User: The target is a DUF7660 domain-containing protein from Chitinibacteraceae: MTTEAQTGSAPVGTLYELLQNVTDATSFLIFAHALQQDHAQRGEHWSAQNIADYLAAALDWADSTHLGKTQGLNDAPPWKRFAMFLYYGRSYP

My starting design is an 87-residue minibinder: MSRRERRRRLILLFLSRLREILREEPDASREVVAYAIHLLLNMASSPEEREELKEEAKEFFKEGGFDEFDEDEAKEFMKEFIKARKS

Predicted structure:
């Protein structure tokens, strides 16, 4: 059973689980909404605290991994690669 | 480079990445793109950051042939998307 590691009730799944399920625009929106909620609820715990630091972290991930290619995402849908870009903006490395 | 110049460069690089996704995904809609930008707007720590991204987003939408970027429309779209998902 895939469980959510949250202190309260988890809505659908962990942010990471939603990221893993991204394949198209619809699943991307589900992830993006969860990412926004995480920022609204726990954003003070993100390493990045403004747009510039967030984008710098996301772009560092993209440059370091060639948009996920070094992590086995060569065949991943473009929406998944973009979702990972946004995911790593919160705390990459 | 100044903090303002660095921020603008990062915003433009982000929009460049988003443009690459749009080229690969012909099904992408204006609303999905608008929501991705709205997500970033929520991360602003100052009115300057927020306005800078809004200005670049307007140009990005114009270049992409979309109707003007409208953050309220993006928020309403997501509300309806979530509502439909729970039904």

How does it sit?

Expert: Every structure and binding effect here is computed, not measured. The binder's first helix lays Leu10, Phe14, Leu18 and Ile21 along a hydrophobic stretch running from target Ala52 and Leu55 to Trp79 and Phe82. Its second helix meets target Ala32, Leu35 and Tyr54, and its fourth covers Leu29 and Ile30. This design is our initial baseline.

User: Explain what p.Ile11Val + p.Leu18Lys + p.Glu49Asp does to binding.

Expert: It sharply impairs predicted binding, leaving no reliable pose. In the baseline, binder Ile11 only grazes the target, Leu18 rests on target Phe82, and Glu49 hydrogen-bonds to the target backbone at Ile51 and Ala52. A charge in the hydrophobic patch or aspartate's shorter reach could be responsible.

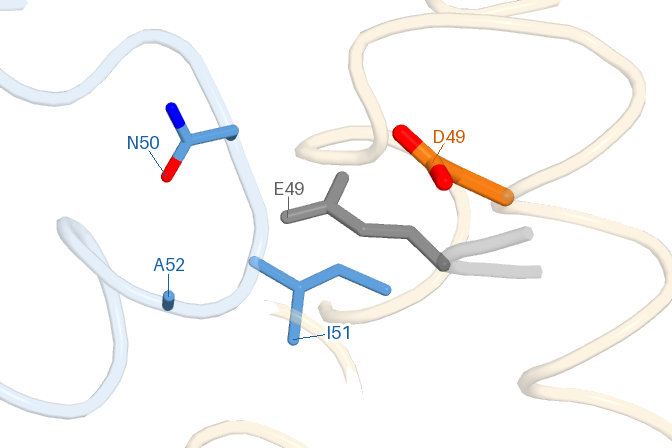
p.Glu49Asp overlaid on the baseline pose near target Asn50, Ile51 and Ala52, with the old side chain gray, the new orange and target residues blue. Throughout, dashed lines are the polar contacts of just the one model drawn; the text counts only contacts that most of the models share.

User: Can I order p.Leu10Met + p.Leu39Ile + p.Met78Thr without worrying about losing binding?

Expert: No, predicted binding drops. Binder Met10 keeps leucine's partners, but Ile39 loses target Leu35, and Thr78 leaves target Leu29 and only brushes His33. These beta-branched replacements may lack the necessary reach.

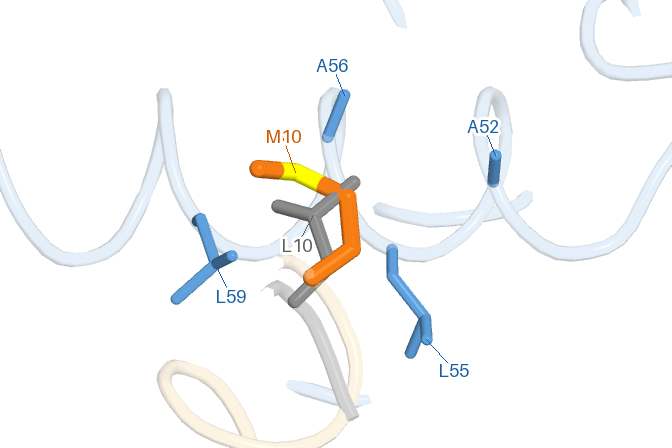
p.Leu10Met beside target Ala52, Leu55, Ala56 and Leu59.

User: I only have budget for improvements. Does p.Ile11Met + p.Glu25Arg + p.Leu40Arg qualify?

Expert: It doesn't; predicted binding plunges, and no dependable complex emerges. Binder Glu25 normally lies against target Pro78 and Trp79, and Leu40 against Tyr54 and Leu55. Burying arginine at position 40 is a plausible cause, though it isn't tested alone.

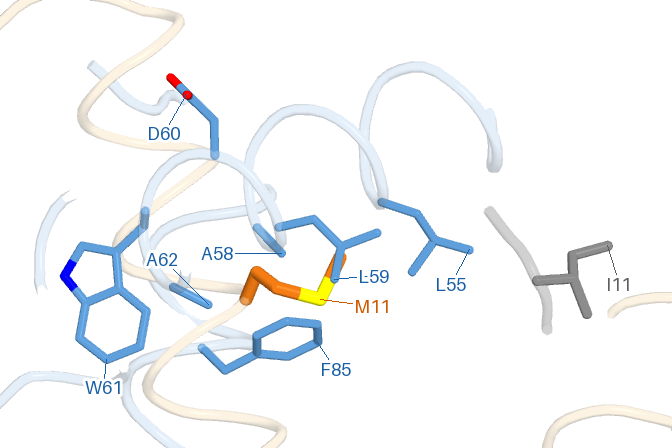
p.Ile11Met overlaid on the baseline pose near target Leu55, Leu59 and Phe85.

User: Does p.Phe81Lys sacrifice binding strength?

Expert: No, predicted strength is roughly preserved. The binder's phenylalanine covers target Thr26, Leu29 and Ile30, while lysine keeps only Leu29, so the ring appears dispensable. Without a gain, the baseline stays.

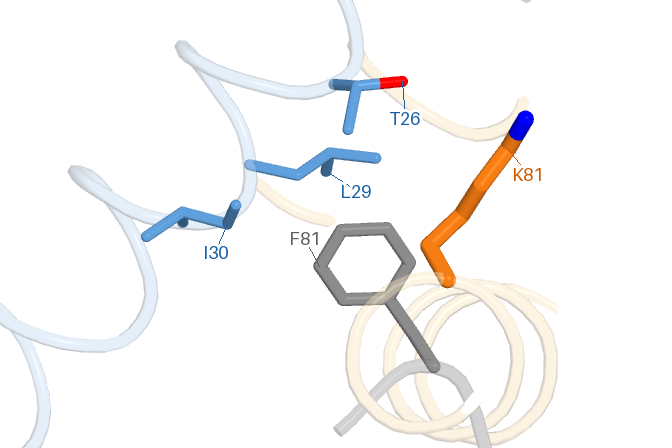
p.Phe81Lys beside target Thr26, Leu29 and Ile30.

User: Would ordering p.Leu18Tyr give me a better binder?

Expert: Yes, a better one by prediction. Leucine in this first-helix position reaches only target Phe82, whereas tyrosine also reaches Trp79. A broad ring probably suits that aromatic pair. This becomes the baseline.

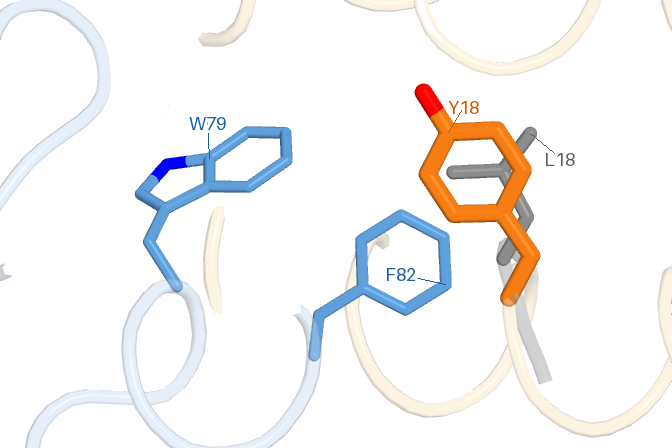
p.Leu18Tyr beside target Trp79 and Phe82.

User: Does p.Leu10Phe hurt binding?

Expert: Yes, predicted binding suffers badly, with no trustworthy pose. Binder Leu10 nestles against target Ala52, Leu55 and Ala56. That close fit against a helix probably leaves no room for a rigid ring.

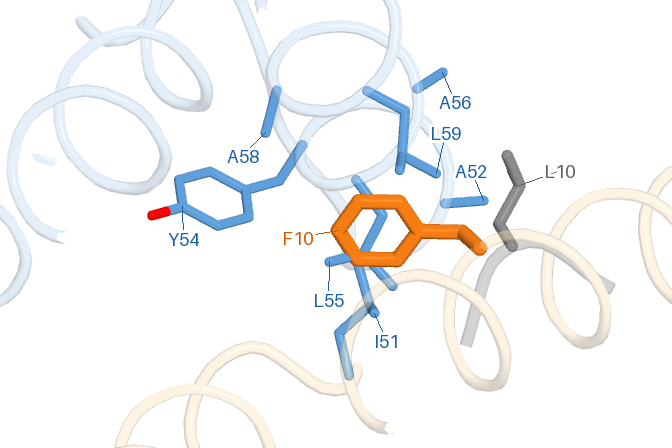
p.Leu10Phe overlaid on the baseline pose near target Ala52, Leu55 and Ala56.

User: What does p.Ile21Val + p.Ser29Pro + p.Val32Thr do?

Expert: It greatly impairs predicted binding, and the contacts don't explain why. Binder Val21 retains target Pro78 and Phe82 and adds Trp79, Thr32 keeps valine's partners, and Pro29 just brushes target Ala25. Proline might constrain the binder's loop unfavorably.

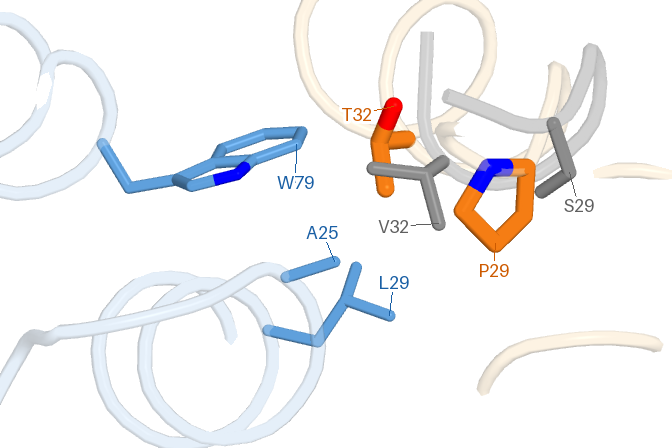
p.Val32Thr and p.Ser29Pro near target Ala25, Leu29 and Trp79.

User: Is p.Ile11Phe + p.Ala36Ser + p.Ser45Asp safe to order?

Expert: Yes, binding is expected to improve. The three positions keep their respective target partners, Leu55, Phe82 and Asn50. Elsewhere, binder Arg17 gains target Ala62 and Leu67, and binder Ile21 also reaches Leu67. The first helix may sit better, but no single substitution can take the credit. All three join the baseline.

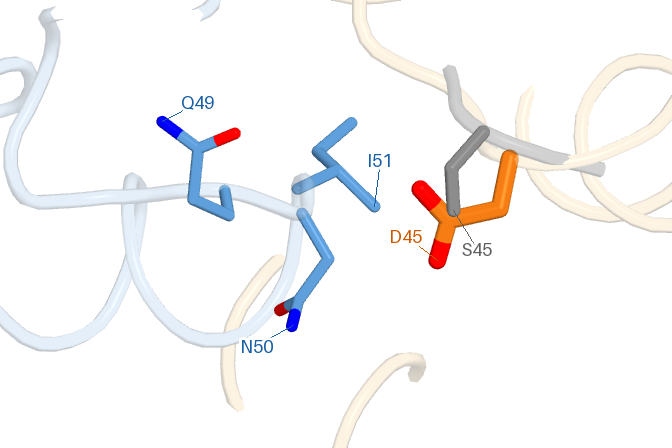
p.Ser45Asp beside target Gln49, Asn50 and Ile51.

User: Does p.Glu24Ser earn a place in my budget?

Expert: It doesn't; predicted binding goes down. Binder Glu24, at the end of the first helix, lies against target Pro78 and forms a salt bridge with Arg81. Short, neutral serine loses the bridge and scarcely meets Pro78, which likely explains the drop.

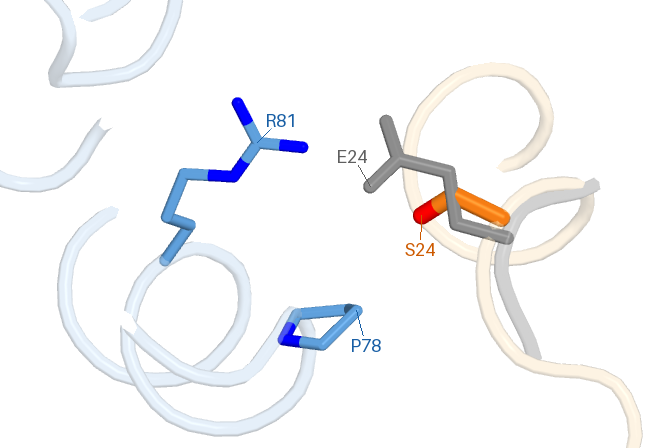
p.Glu24Ser beside target Pro78 and Arg81.

User: Would p.Arg17Met + p.Glu20Ser + p.Asn42Ser cost me strength?

Expert: Yes, a great deal of predicted strength. Binder Met17 keeps target Phe85 but loses arginine's salt bridge with Asp63 and its packing against Ala62 and Leu67. Binder Ser20 also lets go of target Leu67, while position 42 stays marginal. Releasing this edge of the interface is the likely cost.

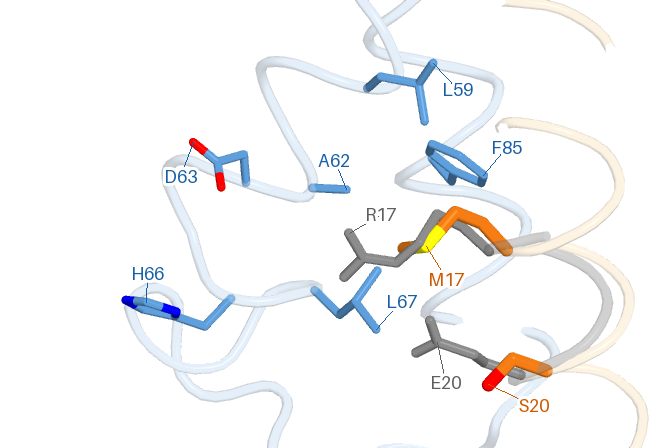
p.Arg17Met and p.Glu20Ser near target Ala62, Asp63, Leu67 and Phe85.

User: Would p.Val32Thr + p.Met43Leu + p.Lys86Leu beat what I have now?

Expert: Yes, it is predicted to bind better, and all three enter the baseline. Binder Thr32 keeps target Phe28, Leu29 and Trp79. Binder Leu43 holds target His39, Ile51 and Tyr54 but loses Trp46, and position 86 remains off the interface. The gain may be indirect, since binder Tyr18 and Leu22 pick up contact with target Trp79. Threonine at 32 is evidently tolerable here, so it probably doesn't explain the seventh round by itself.

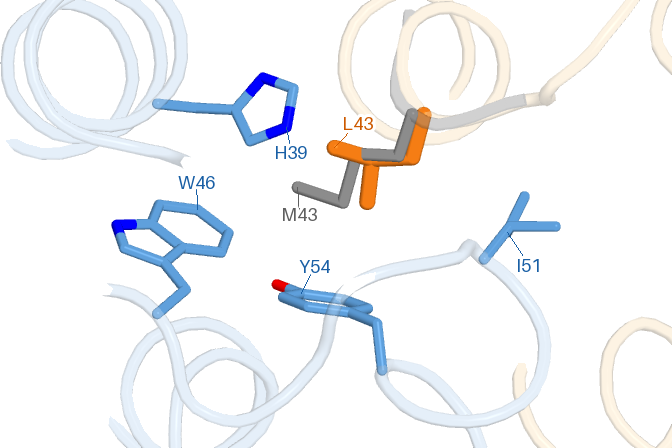
p.Met43Leu beside target His39, Trp46, Ile51 and Tyr54.

User: Does p.Leu13Phe + p.Tyr35Met + p.Ser36Pro harm binding?

Expert: Yes, severely in the prediction, which finds no convincing pose. Methionine can't reproduce binder Tyr35's hydrogen bond to target Gln36. Proline may distort the binder's second helix beside target Phe82, and Phe13 may crowd target Leu59.

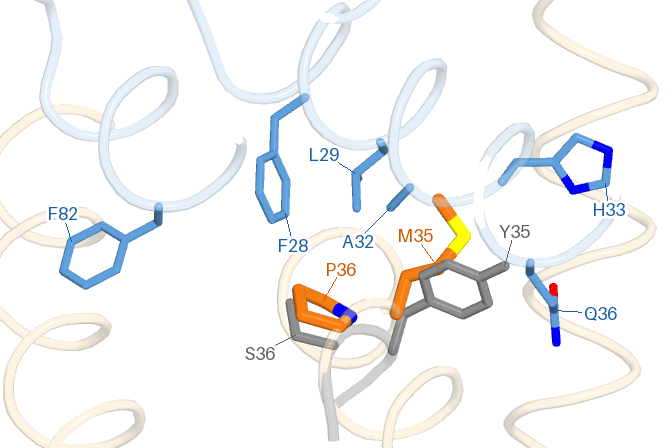
p.Tyr35Met and p.Ser36Pro near target Ala32, Gln36 and Phe82.

User: Explain the effect of p.Leu22Pro + p.Leu39Ile + p.Leu40Ala.

Expert: Predicted binding falls steeply, and the binder has no clear placement. Its Leu22 normally touches target Trp79, Leu39 meets Ala32, Leu35 and Gln36, and Leu40 meets Tyr54. Proline could disrupt the first helix while the other substitutions thin the second helix's packing.

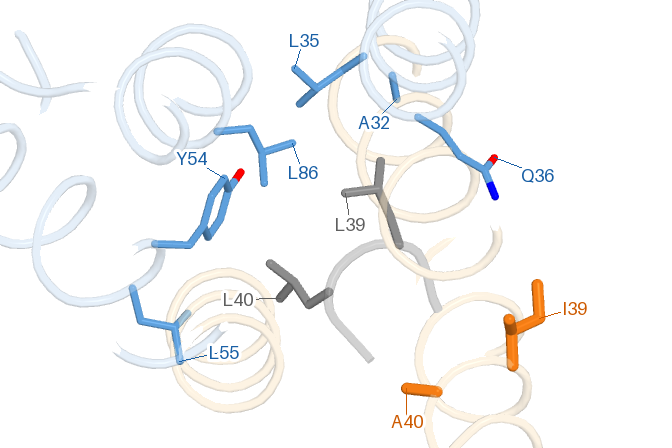
p.Leu39Ile and p.Leu40Ala overlaid on the baseline pose near target Ala32, Leu35, Gln36 and Tyr54.

User: Can I order p.Arg6Leu + p.Phe14Tyr + p.Arg85Asn without risk?

Expert: No, predicted binding drops sharply. The pose shifts, and none of the new residues holds a steady contact. Both binder arginines are peripheral, whereas Phe14 sits among target Leu55, Ala58, Phe82 and Phe85. That points to tyrosine's hydroxyl being unwelcome in a nonpolar pocket, without proving it.

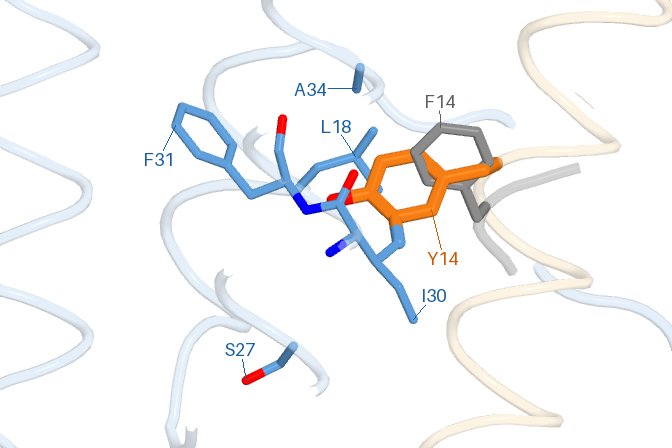
p.Phe14Tyr, with the previous binder overlaid on the variant's pose, near target Leu18, Ser27, Ile30, Phe31 and Ala34.

User: Does p.Tyr18Leu + p.Glu31Gly + p.Asp45Ser qualify as an improvement?

Expert: It doesn't; computed binding declines. Binder Leu18 keeps target Phe82 but gives up Trp79, mirroring the fifth round, and Ser45 only skims target Asn50. Binder position 31 has no steady target contact, though glycine could loosen the second helix.

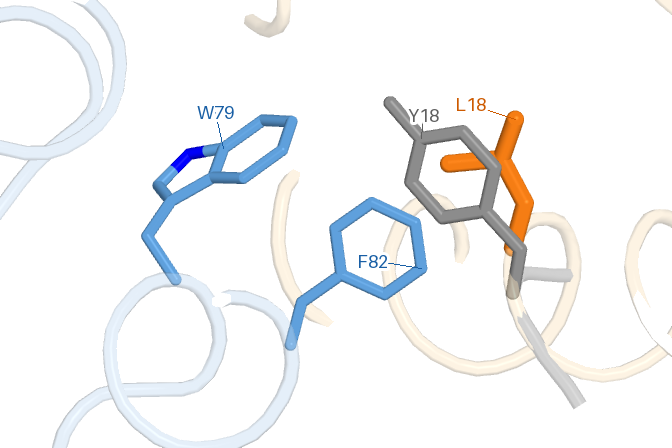
p.Tyr18Leu beside target Trp79 and Phe82.

User: Does p.Arg17Ile + p.Tyr18Leu + p.Glu31Gly sacrifice strength?

Expert: Yes, heavily by prediction, with no credible pose. Two substitutions repeat the previous round, where the complex survives. That casts suspicion on binder Ile17, which cannot form arginine's salt bridge with target Asp63.

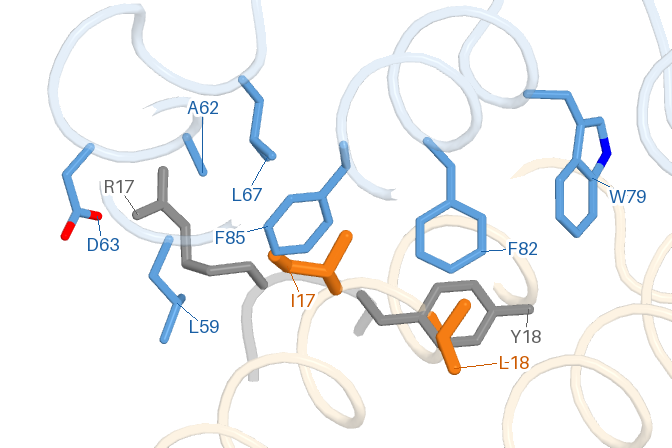
p.Arg17Ile and p.Tyr18Leu overlaid on the baseline pose near target Asp63, Leu67, Trp79 and Phe82.

User: Which design is best overall?

Expert: The baseline from round eleven, carrying p.Ile11Phe + p.Leu18Tyr + p.Val32Thr + p.Ala36Ser + p.Met43Leu + p.Ser45Asp + p.Lys86Leu. It is predicted to bind far better than the start, with a confidently modelled interface.

Its sequence is: MSRRERRRRLFLLFLSRYREILREEPDASRETVAYSIHLLLNLADSPEEREELKEEAKEFFKEGGFDEFDEDEAKEFMKEFIKARLS

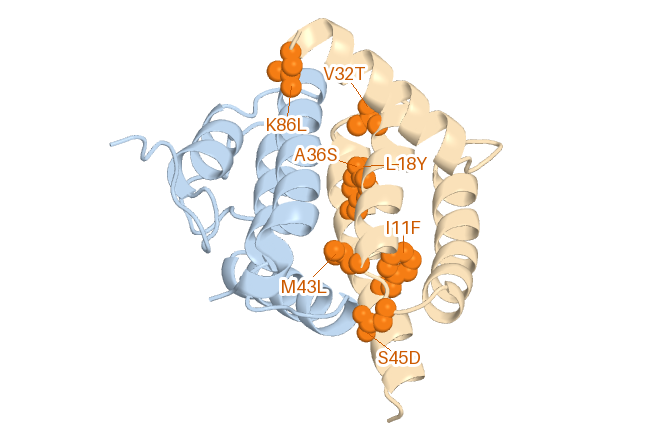
The final complex, with the target pale blue, the binder pale orange and side chains that differ from the start as orange spheres.

User: What does this target want from a binder?

Expert: The predictions favor a fitted hydrophobic core with salt bridges at its edge. On the binder's first helix, that means leucine at 10 against target Ala52 and Ala56, phenylalanine at 14 between target Leu55 and Phe85, and tyrosine at 18 across target Trp79 and Phe82. Binder Arg17 and Glu24 supply the charges for target Asp63 and Arg81. On the second helix, the favored design keeps Tyr35 for target Gln36 and leucines at 39, 40 and 43, while binder position 81 is more forgiving.

Single substitutions argue against a ring at binder position 10 and a short, neutral residue at 24. Combined substitutions suggest, less firmly, avoiding a hydroxyl at 14, an uncharged residue at 17, positive charges at 18 or 40, and prolines in or beside the binding helices.